The target is a low molecular weight protein-tyrosine-phosphatase from an unclassified Castellaniella.

Target sequence: MTPLILVLCTGNICRSPMAEALMRQALAARGVQAEVVSRGLAAPEGRAPHPHARATALAHGLPLSDDKRSAQVNPVELRQAVVVLVMEARQRQRVQQLHPEAGGKCFVLRHWEDGADIPDPLHEPAEVFAQQWPLMQASCALWVERLLQAGLLPAPEHPAPAGGAAGRPAP

Starting minibinder sequence: QRRLSLRERLIFLERARRLFERLYKRYGGDYEKLYEAFRRRFARNYGVSAADLDRFFRFYYDLHRNQ

Predicted starting complex, target first:
């Protein structure tokens, strides 16, 4: 069994396709075997990623798959995922309401930083997508390190980046 | 079998996560009571080390404290 990381936004068109690519990049940088899937909480089925998301990903050398299509989140995937990552606190609350059994493993993408929402850029210019990319990239790298520390991912083949995971220690 | 496959480990850790959630509802952020209760229920488990369980506990405790 390969662990599953599930990444959600509302439509699975703008934010979560970019975060999916970035999570795969973060896993590959550590040589960690895991599956990444992105879905929507209220997705139109079968839509290609937003042109600005596609252009942003291409500019960073991580082109989104030509076959990527928006899809509604699946309860089976929610059960199987080791973690469910959302873009906004409101989306986390929605997962908790719709699927209480997954609520305890659902968190905002920026949790290990400031916990801020990544707002929907759907009607924004390309610069907003470009600005969101490095925020998502940093978050995905932190999530890989924290999931490794928790034993929720298989052993990495490559060493950690200098400085390691930047999580806040308890309590 | 003393060693868990990755699949068995993930199934075990999901059960441990659900236990953590129940205990967190009961004890809230009381770290010492929560940790004691969590570890007591796994005292006889030879499939996952004490160190691994501690890292797992700290991961979910940090996530809930930072909400």
């Amino acid at each position: 069994m390969t662990p599953l990381i599930l990444v959600l936004c509302t439509g699975n068109i703008c934010r979560s396709p970019m975060a999916e690519a970035l999570m795969r990049q973060a896993l590959a940088a550590r040589g960690v075997q895991a599956e990444v899937v992105s879905r929507g909480l209220a997705a139109p089925e079968g839509r290609a990623p937003h042109p600005h998301a596609r252009a942003t990903a291409l500019a960073h050398g991580l082109p989104l798959s030509d076959d990527k299509r928006s899809a509604q989140v699946n309860p089976v995937e929610l059960r199987q995922a080791v973690v469910v990552l959302v873009m906004e606190a409101r989306q986390r609350q929605r997962v908790q309401q719709l699927h209480p059994e997954a609520g305890g493993k659902c968190f905002v993408l920026r949790h290990w930083e400031d916990g801020a929402d990544i707002p929907d850029p759907l009607h924004e210019p390309a610069e907003v997508f470009a600005q969101q990319w490095p925020l998502m990239q940093a978050s995905c790298a932190l999530w890989v390190e924290r999931l490794l520390q928790a034993g929720l991912l298989p052993a990495p083949e490559h060493p950690a980046p200098a400085g390691g995971a930047a999580g806040r220690p308890a309590p | 079998q003393r060693r868990l496959s990755l699949r068995e480990r993930l199934i075990f850790l999901e059960r441990a996560r659900r236990l953590f959630e129940r205990l967190y509802k009961r004890y809230g952020g009381d770290y010492e009571k929560l940790y004691e209760a969590f570890r007591r229920r796994f005292a006889r488990n030879y499939g996952v080390s004490a160190a691994d369980l501690d890292r797992f506990f700290r991961f979910y405790y940090d996530l809930h404290r930072n909400q």

All structures and binding outcomes described here are computed predictions, not measurements.

L13H, when placed in the starting design, favorably shifts predicted binding. Leucine at this position in the binder's helix 1 touches only the target's L152. Histidine keeps that contact, rests against A150 as well, and hydrogen bonds to the A150 backbone. Its advantage is probably a ring that can both pack and hydrogen bond. This candidate becomes the reference, the best design so far, on which further changes are made.

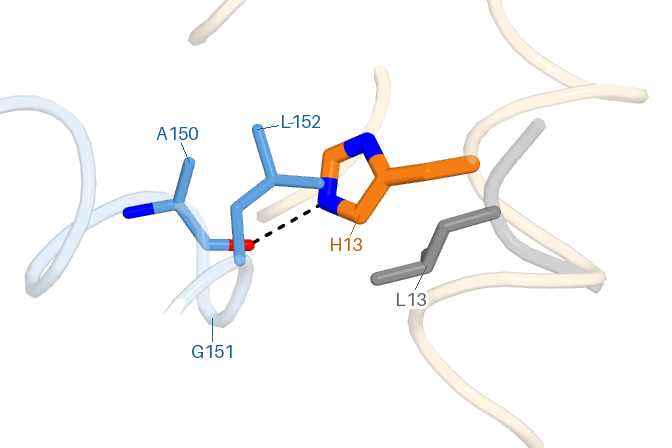
L13H beside target residues A150, G151 and L152, with the old side chain gray, the new one orange and the target's residues blue. Throughout, dashed lines are the polar contacts of just the one model drawn; the text follows the consensus of the predictions, so the two can differ.

With L10H, A51E, Y60R and N66H, predicted engagement with the target intensifies. In helix 1, L10 lay against the target's M1 and L152; H10 meets P3, V82 and L152 and hydrogen bonds to the L152 backbone. In helix 3, H66 reaches the target's W112 as well as the H111 that asparagine touched, R60 grazes the target's G104, and E51 finds no lasting partner. The histidines are plausible contributors, but neither is tested alone. All four changes carry forward.

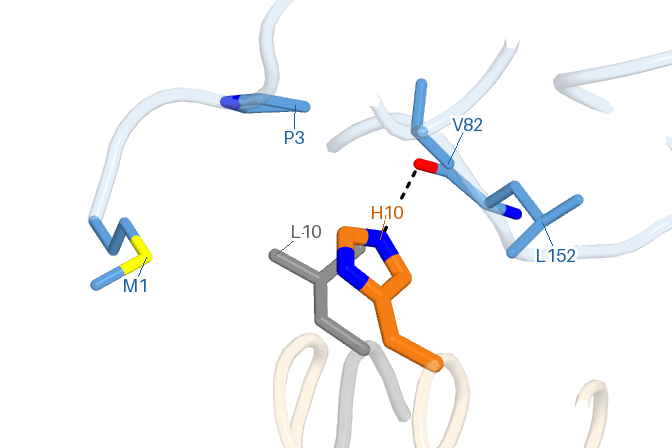
L10H among target residues M1, P3, V82 and L152.

Should E14L and Y61W be made, recognition of the target is expected to deteriorate sharply. Neither binder position had a stable contact, and afterward W61 merely brushes the target's P171. Yet the binder shifts, and its H66 leaves the target's H111. The local contacts do not explain so large a loss. The reference stays.

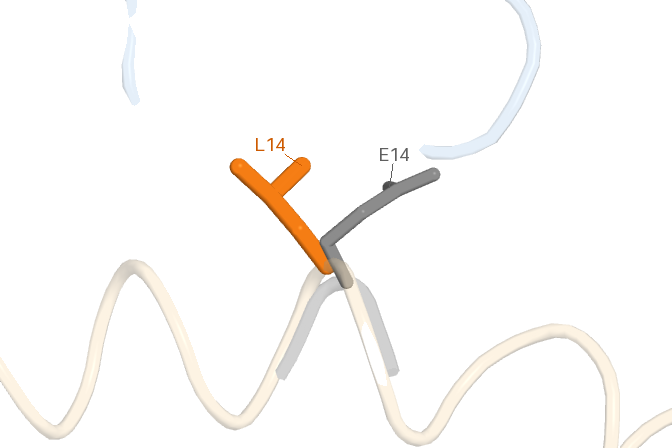
E14L, with no target residue near enough to draw.

Once E14L and R17A are made together, the binder is predicted to bind more tightly. Unlike glutamate, L14 settles against the target's K105, whose long hydrocarbon stem can suit a leucine. Shortening the binder's R17 nearly removes its contact with the target's G104, whose backbone now hydrogen bonds to binder R60. Binder H10 also moves its hydrogen bond from the target's L152 backbone to that of A81. Both changes are kept. E14L is evidently tolerable here, which casts suspicion on Y61W in the previous candidate, unless L14 needs R17A beside it.

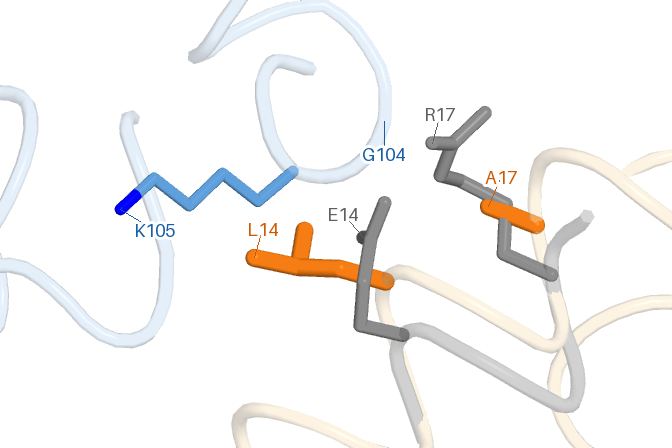
E14L and R17A near target residues G104 and K105.

L6T and Y61Q, when placed in the reference, shift predicted binding very unfavorably. The binder's L6, in helix 1, covers the target's L152, L153 and P154, whereas the smaller, more polar threonine touches only P3. Binder position 61 also loses its contact with the target's P171. Uncovering the nonpolar patch is a reasonable explanation, though the two effects cannot be separated. Neither change is kept.

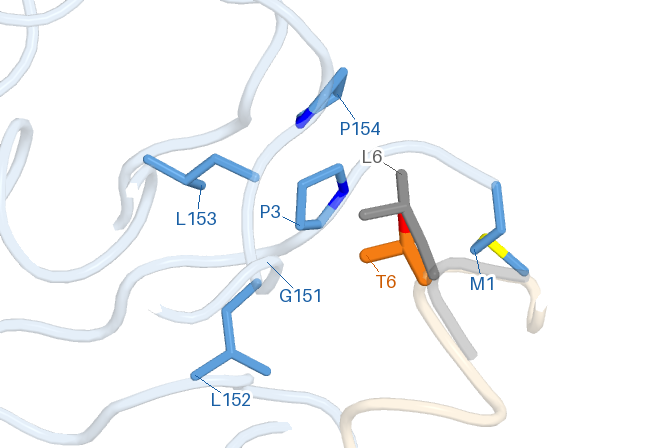
L6T with target residues M1, P3 and G151 through P154.

The modelled engagement of a candidate carrying R9F, H13Q, F59Y and L63K fades severely, and no reliable placement emerges. In the reference, binder R9 and H13 hydrogen bond to the target's backbone at G151 and A150, while binder F59 and L63 lie against the aromatic patch around the target's W112. Phenylalanine has no side-chain donor, and lysine would bring charge into that patch, so there are several possible causes. The candidate is dropped.

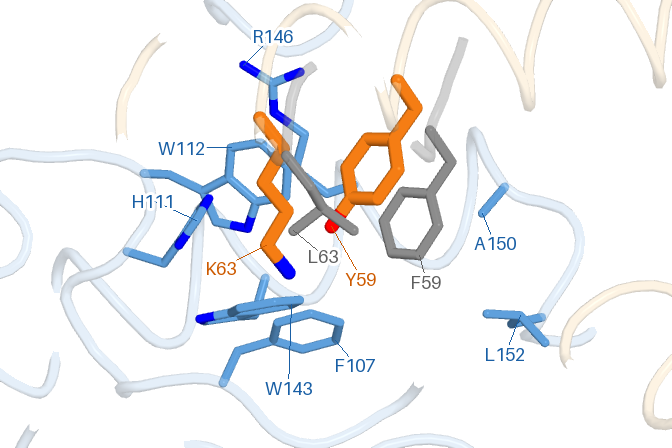
F59Y and L63K laid onto the reference pose, near target residues including F107, H111, W112 and A150.

Should L6T and H13Q be made, computed recognition will deteriorate greatly. The binder repositions: T6 meets the target's Q80 instead of the patch around L153, and Q13 bonds to the target's backbone at V82 instead of A150. Binder R9 also loses hold of the target's G151. The new contacts apparently cannot make up for leaving this stretch, and the reference stands.

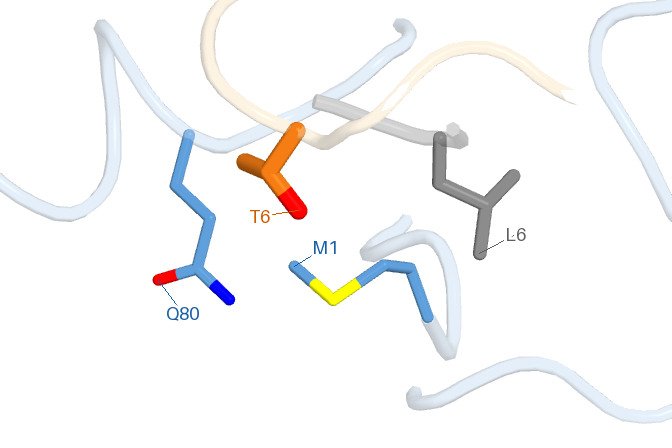
L6T near target residues M1 and Q80, with the old binder laid onto the new pose.

Once H10Q, H13M, R60Y and H66R are introduced, the binder is predicted to bind far more loosely. Q10 still touches the target's V82, and M13 its L152, but the hydrogen bonds from binder positions 10, 13 and 60 to the target's backbone all disappear. R66 keeps the target's W112 and loses H111. This suggests that packing alone does not replace those polar links. None of the changes is retained.

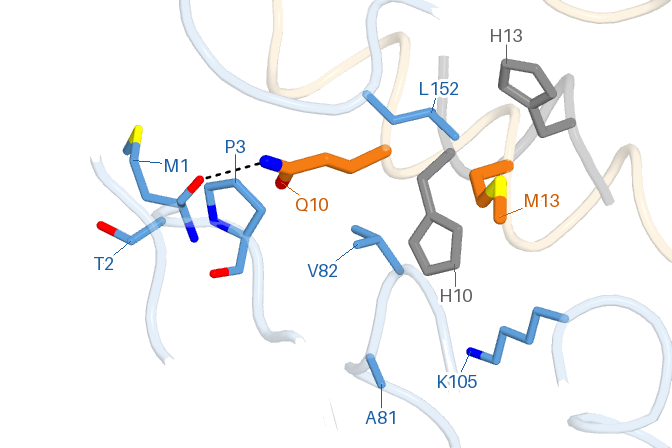
H10Q and H13M with target residues including A81, V82 and L152.

Placing H10W and R65V in the reference unfavorably shifts predicted binding. Tryptophan spreads over the target's M1, P3, V82 and L152, and bonds to the backbone of L152 rather than A81. Valine gives up only a glancing contact with the target's R168 and P169. The contacts offer no clear cause, but they show that touching more of the target need not help. The reference is unchanged.

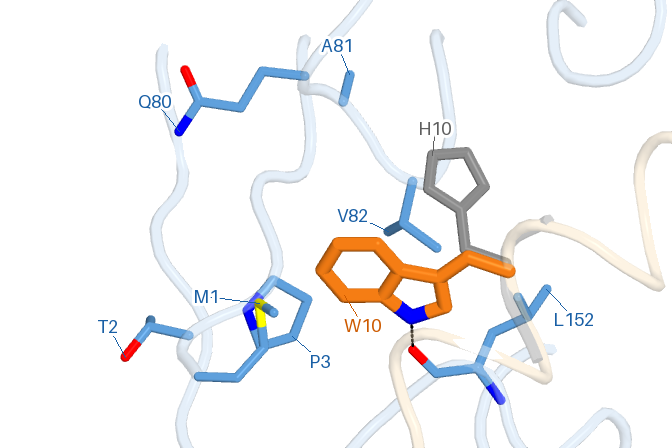
H10W among target residues including M1, P3, A81, V82 and L152.

With L14I, Y31W, R55M and R65P, predicted engagement fades markedly. I14 scarcely reaches the target's K105, and W31, in helix 2, loses tyrosine's contact with the target's P171. M55 stays against the target's A150 but cannot reproduce arginine's hydrogen bond to the Q149 backbone. Proline may also distort the end of helix 3, where neighboring H66 leaves the target's W112. All four changes are discarded.

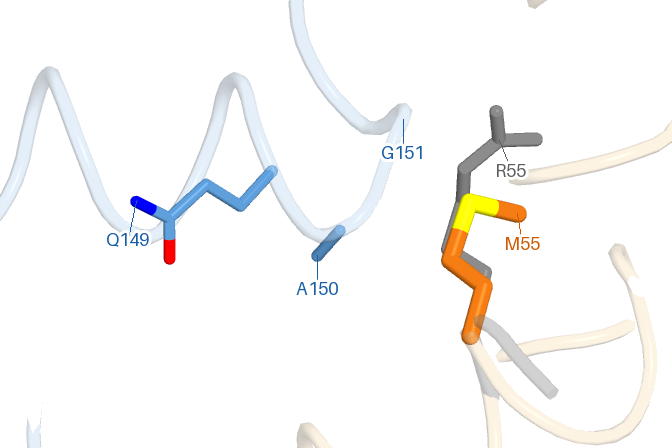
R55M beside target residues Q149, A150 and G151.

Should H13R and D62M be made, recognition is predicted to deteriorate steeply, leaving no trustworthy arrangement of the complex. The binder's D62 lies against the target's W112 and forms a salt bridge with R146, which neutral methionine cannot do. Arginine at binder position 13 can donate hydrogen bonds, but may be too long for histidine's place beside the target's A150. Either change could be responsible, and neither goes forward.

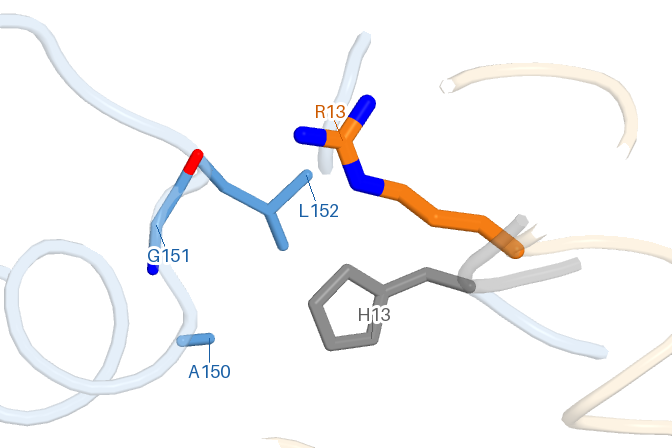
H13R laid onto the reference pose, beside target residues A150, G151 and L152.

Once I11P is made, the binder is expected to bind about as before. Neither side chain at this helix 1 position has a lasting contact with the target. Proline often disturbs helices, and binder R55 does lose its hold on the target's Q149, but the overall prediction hardly moves. The reference keeps I11.

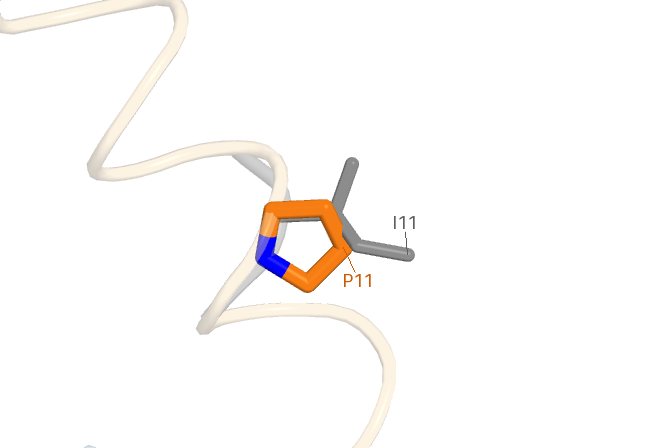
I11P, with no target residue within drawing range.

H10F, R58E, F59Y and H66R, when placed in the reference, shift predicted binding strongly for the worse, and the binder cannot be positioned with confidence. Phenylalanine cannot supply H10's hydrogen bond to the target's A81, and glutamate reverses the charge of a residue that bonded to the backbone of the target's R168. The other changes alter two rings that lie against the target's W112. Any of these could matter, and the set is rejected.

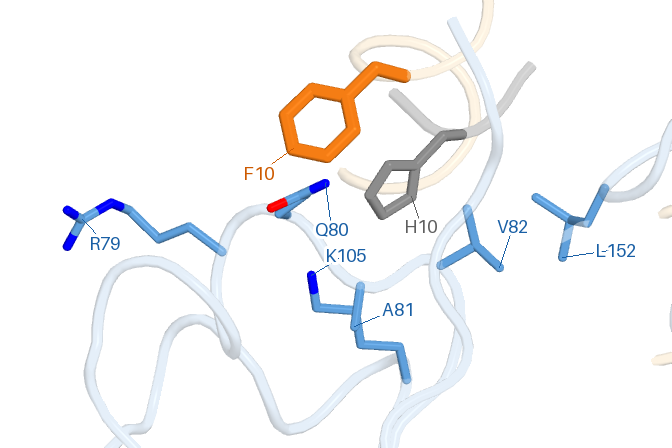
H10F laid onto the reference pose, near target residues R79 through V82, K105 and L152.

With Y24L and N45R, modelled engagement with the target intensifies. These positions lie in binder helices 1 and 2, and neither holds a contact with the target before or after. An effect on the binder's own fold or charge is possible, but the contacts do not explain the gain. Both changes enter the reference.

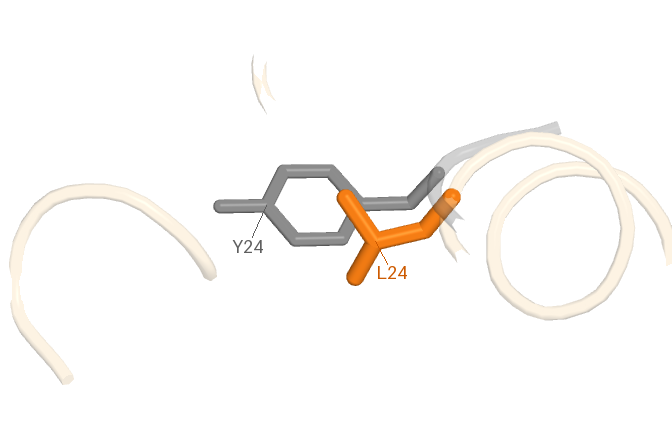
Y24L, with no target residue close enough to show.

Should R9Y and L14F be made, predicted recognition will deteriorate drastically, with no dependable placement of the binder. In the reference, R9 hydrogen bonds to the backbone of the target's G151, and L14 fits against the target's G104 and K105. Bulky, rigid rings may lose that bond or crowd helix 1 away from the surface. The reference holds.

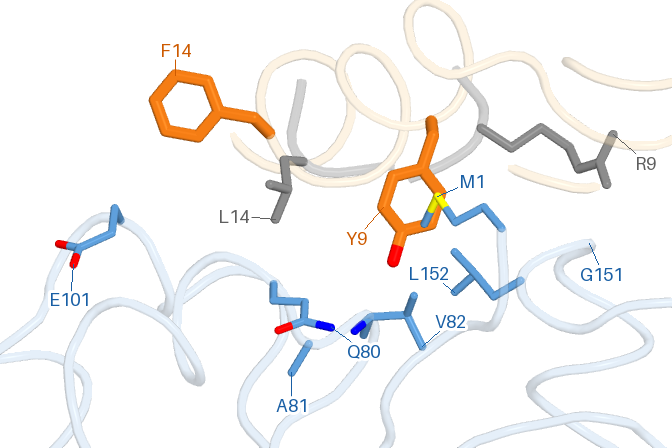
R9Y and L14F laid onto the reference pose, with target residues including V82, E101, G151 and L152.

Once L63T and H66W are introduced, the binder binds much more loosely in the prediction. L63 fits against the target's F107, H111 and W112, with a backbone hydrogen bond to H111; threonine retains only F107. W66 reaches the target's W112, R146 and R168, but it too lets go of H111. Poorer coverage of the aromatic patch probably outweighs the new contacts. Neither change is kept.

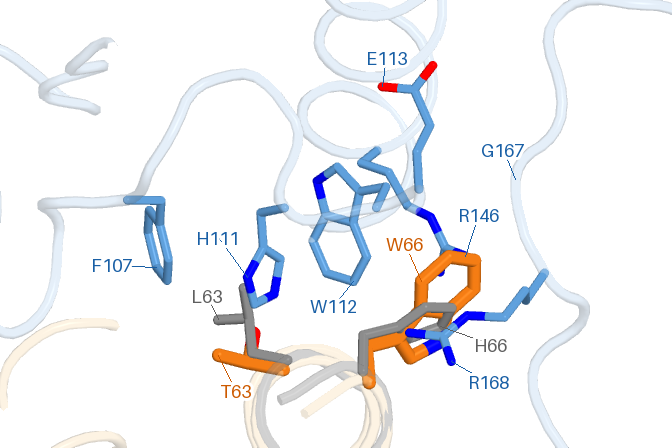
L63T and H66W with target residues including F107, H111, W112, R146 and R168.

Placing H10L, L14G, R55F and L63M in the reference shifts computed binding very unfavorably, and no credible bound arrangement remains. Glycine removes the side chain that met the target's G104 and K105 and may loosen helix 1, while phenylalanine cannot make R55's hydrogen bond to the target's Q149. The effects of L10 near the target's V82 and M63 near its aromatic patch cannot be read separately. The reference stays as it is.

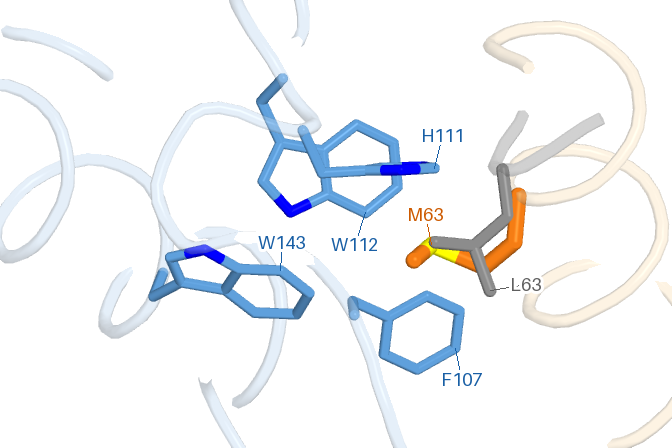
L63M with target residues F107, H111, W112 and W143.

With L6Y, L14D, R55N and Q67T, predicted engagement fades sharply. Y6 leaves the target's L152, L153 and P154 for M1 and P3, hydrogen bonding to the backbone of M1 and T2. D14 makes no stable contact, despite the opposite charge of the target's K105. N55 only skims the target's Q149, while T67 rests more fully on its H111. The lost packing and the lost bond to Q149 plausibly outweigh the gains, and the candidate is set aside.

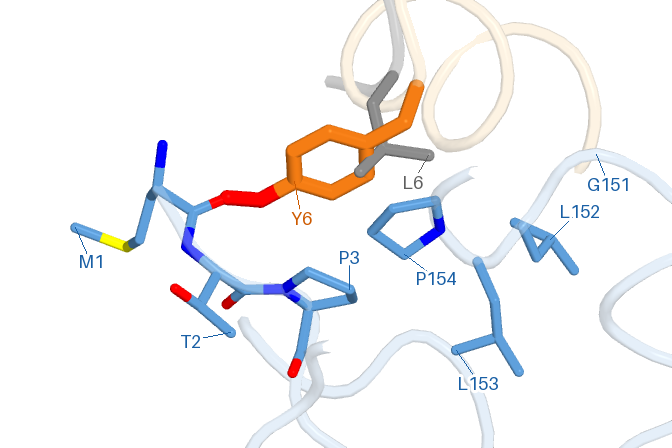
L6Y with target residues M1 through P3 and G151 through P154.

The best design overall is the reference completed by Y24L and N45R, which also carries L10H, L13H, E14L, R17A, A51E, Y60R and N66H. It is predicted to bind far better than the starting design, and its interface is modelled with confidence.

Final sequence: QRRLSLRERHIFHLRAARLFERLLKRYGGDYEKLYEAFRRRFARRYGVSAEDLDRFFRFRYDLHRHQ

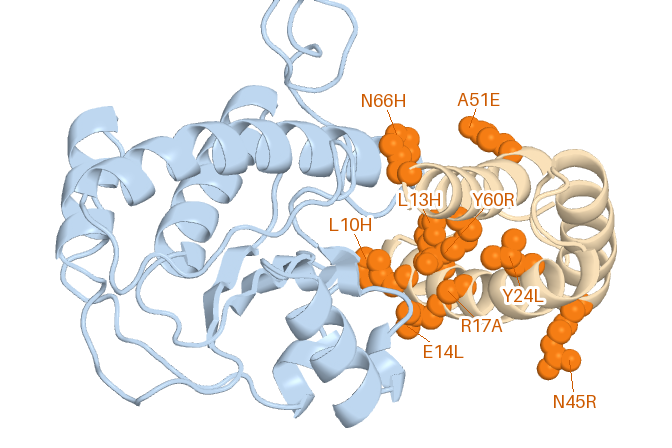
The whole final complex, with the target pale blue, the binder pale orange and the side chains that differ from the start as orange spheres.

The predictions favor a binder whose helices 1 and 3 combine nonpolar packing with hydrogen bonds to the target's backbone. On helix 1, they favor leucine at 6 against the target's L152 to P154, arginine at 9 for the G151 backbone, histidine at 10 beside V82, histidine at 13 for the A150 backbone, and leucine at 14 against G104 and K105. Only the benefit of H13 is isolated by a single change; the other preferences are inferred from groups.

On helix 3, they favor F59, L63 and H66 over the target's aromatic patch of F107, H111 and W112. Around these sit long hydrogen bond donors, R55 and R60, reaching the target's backbone at Q149 and G104, and an acidic D62 paired with the target's R146. Away from the interface, the binder's L24 and N45R substitution are favored as a pair, for reasons that remain unclear.

The predictions generally disfavor candidates that put polar residues in place of the binder's leucines at 6, 14 and 63, enlarge the rings at 10, 59, 61 or 66, or give up the backbone hydrogen bonds made from 9 and 13. Extra bulk and new contacts are not enough when they come at the cost of these fits.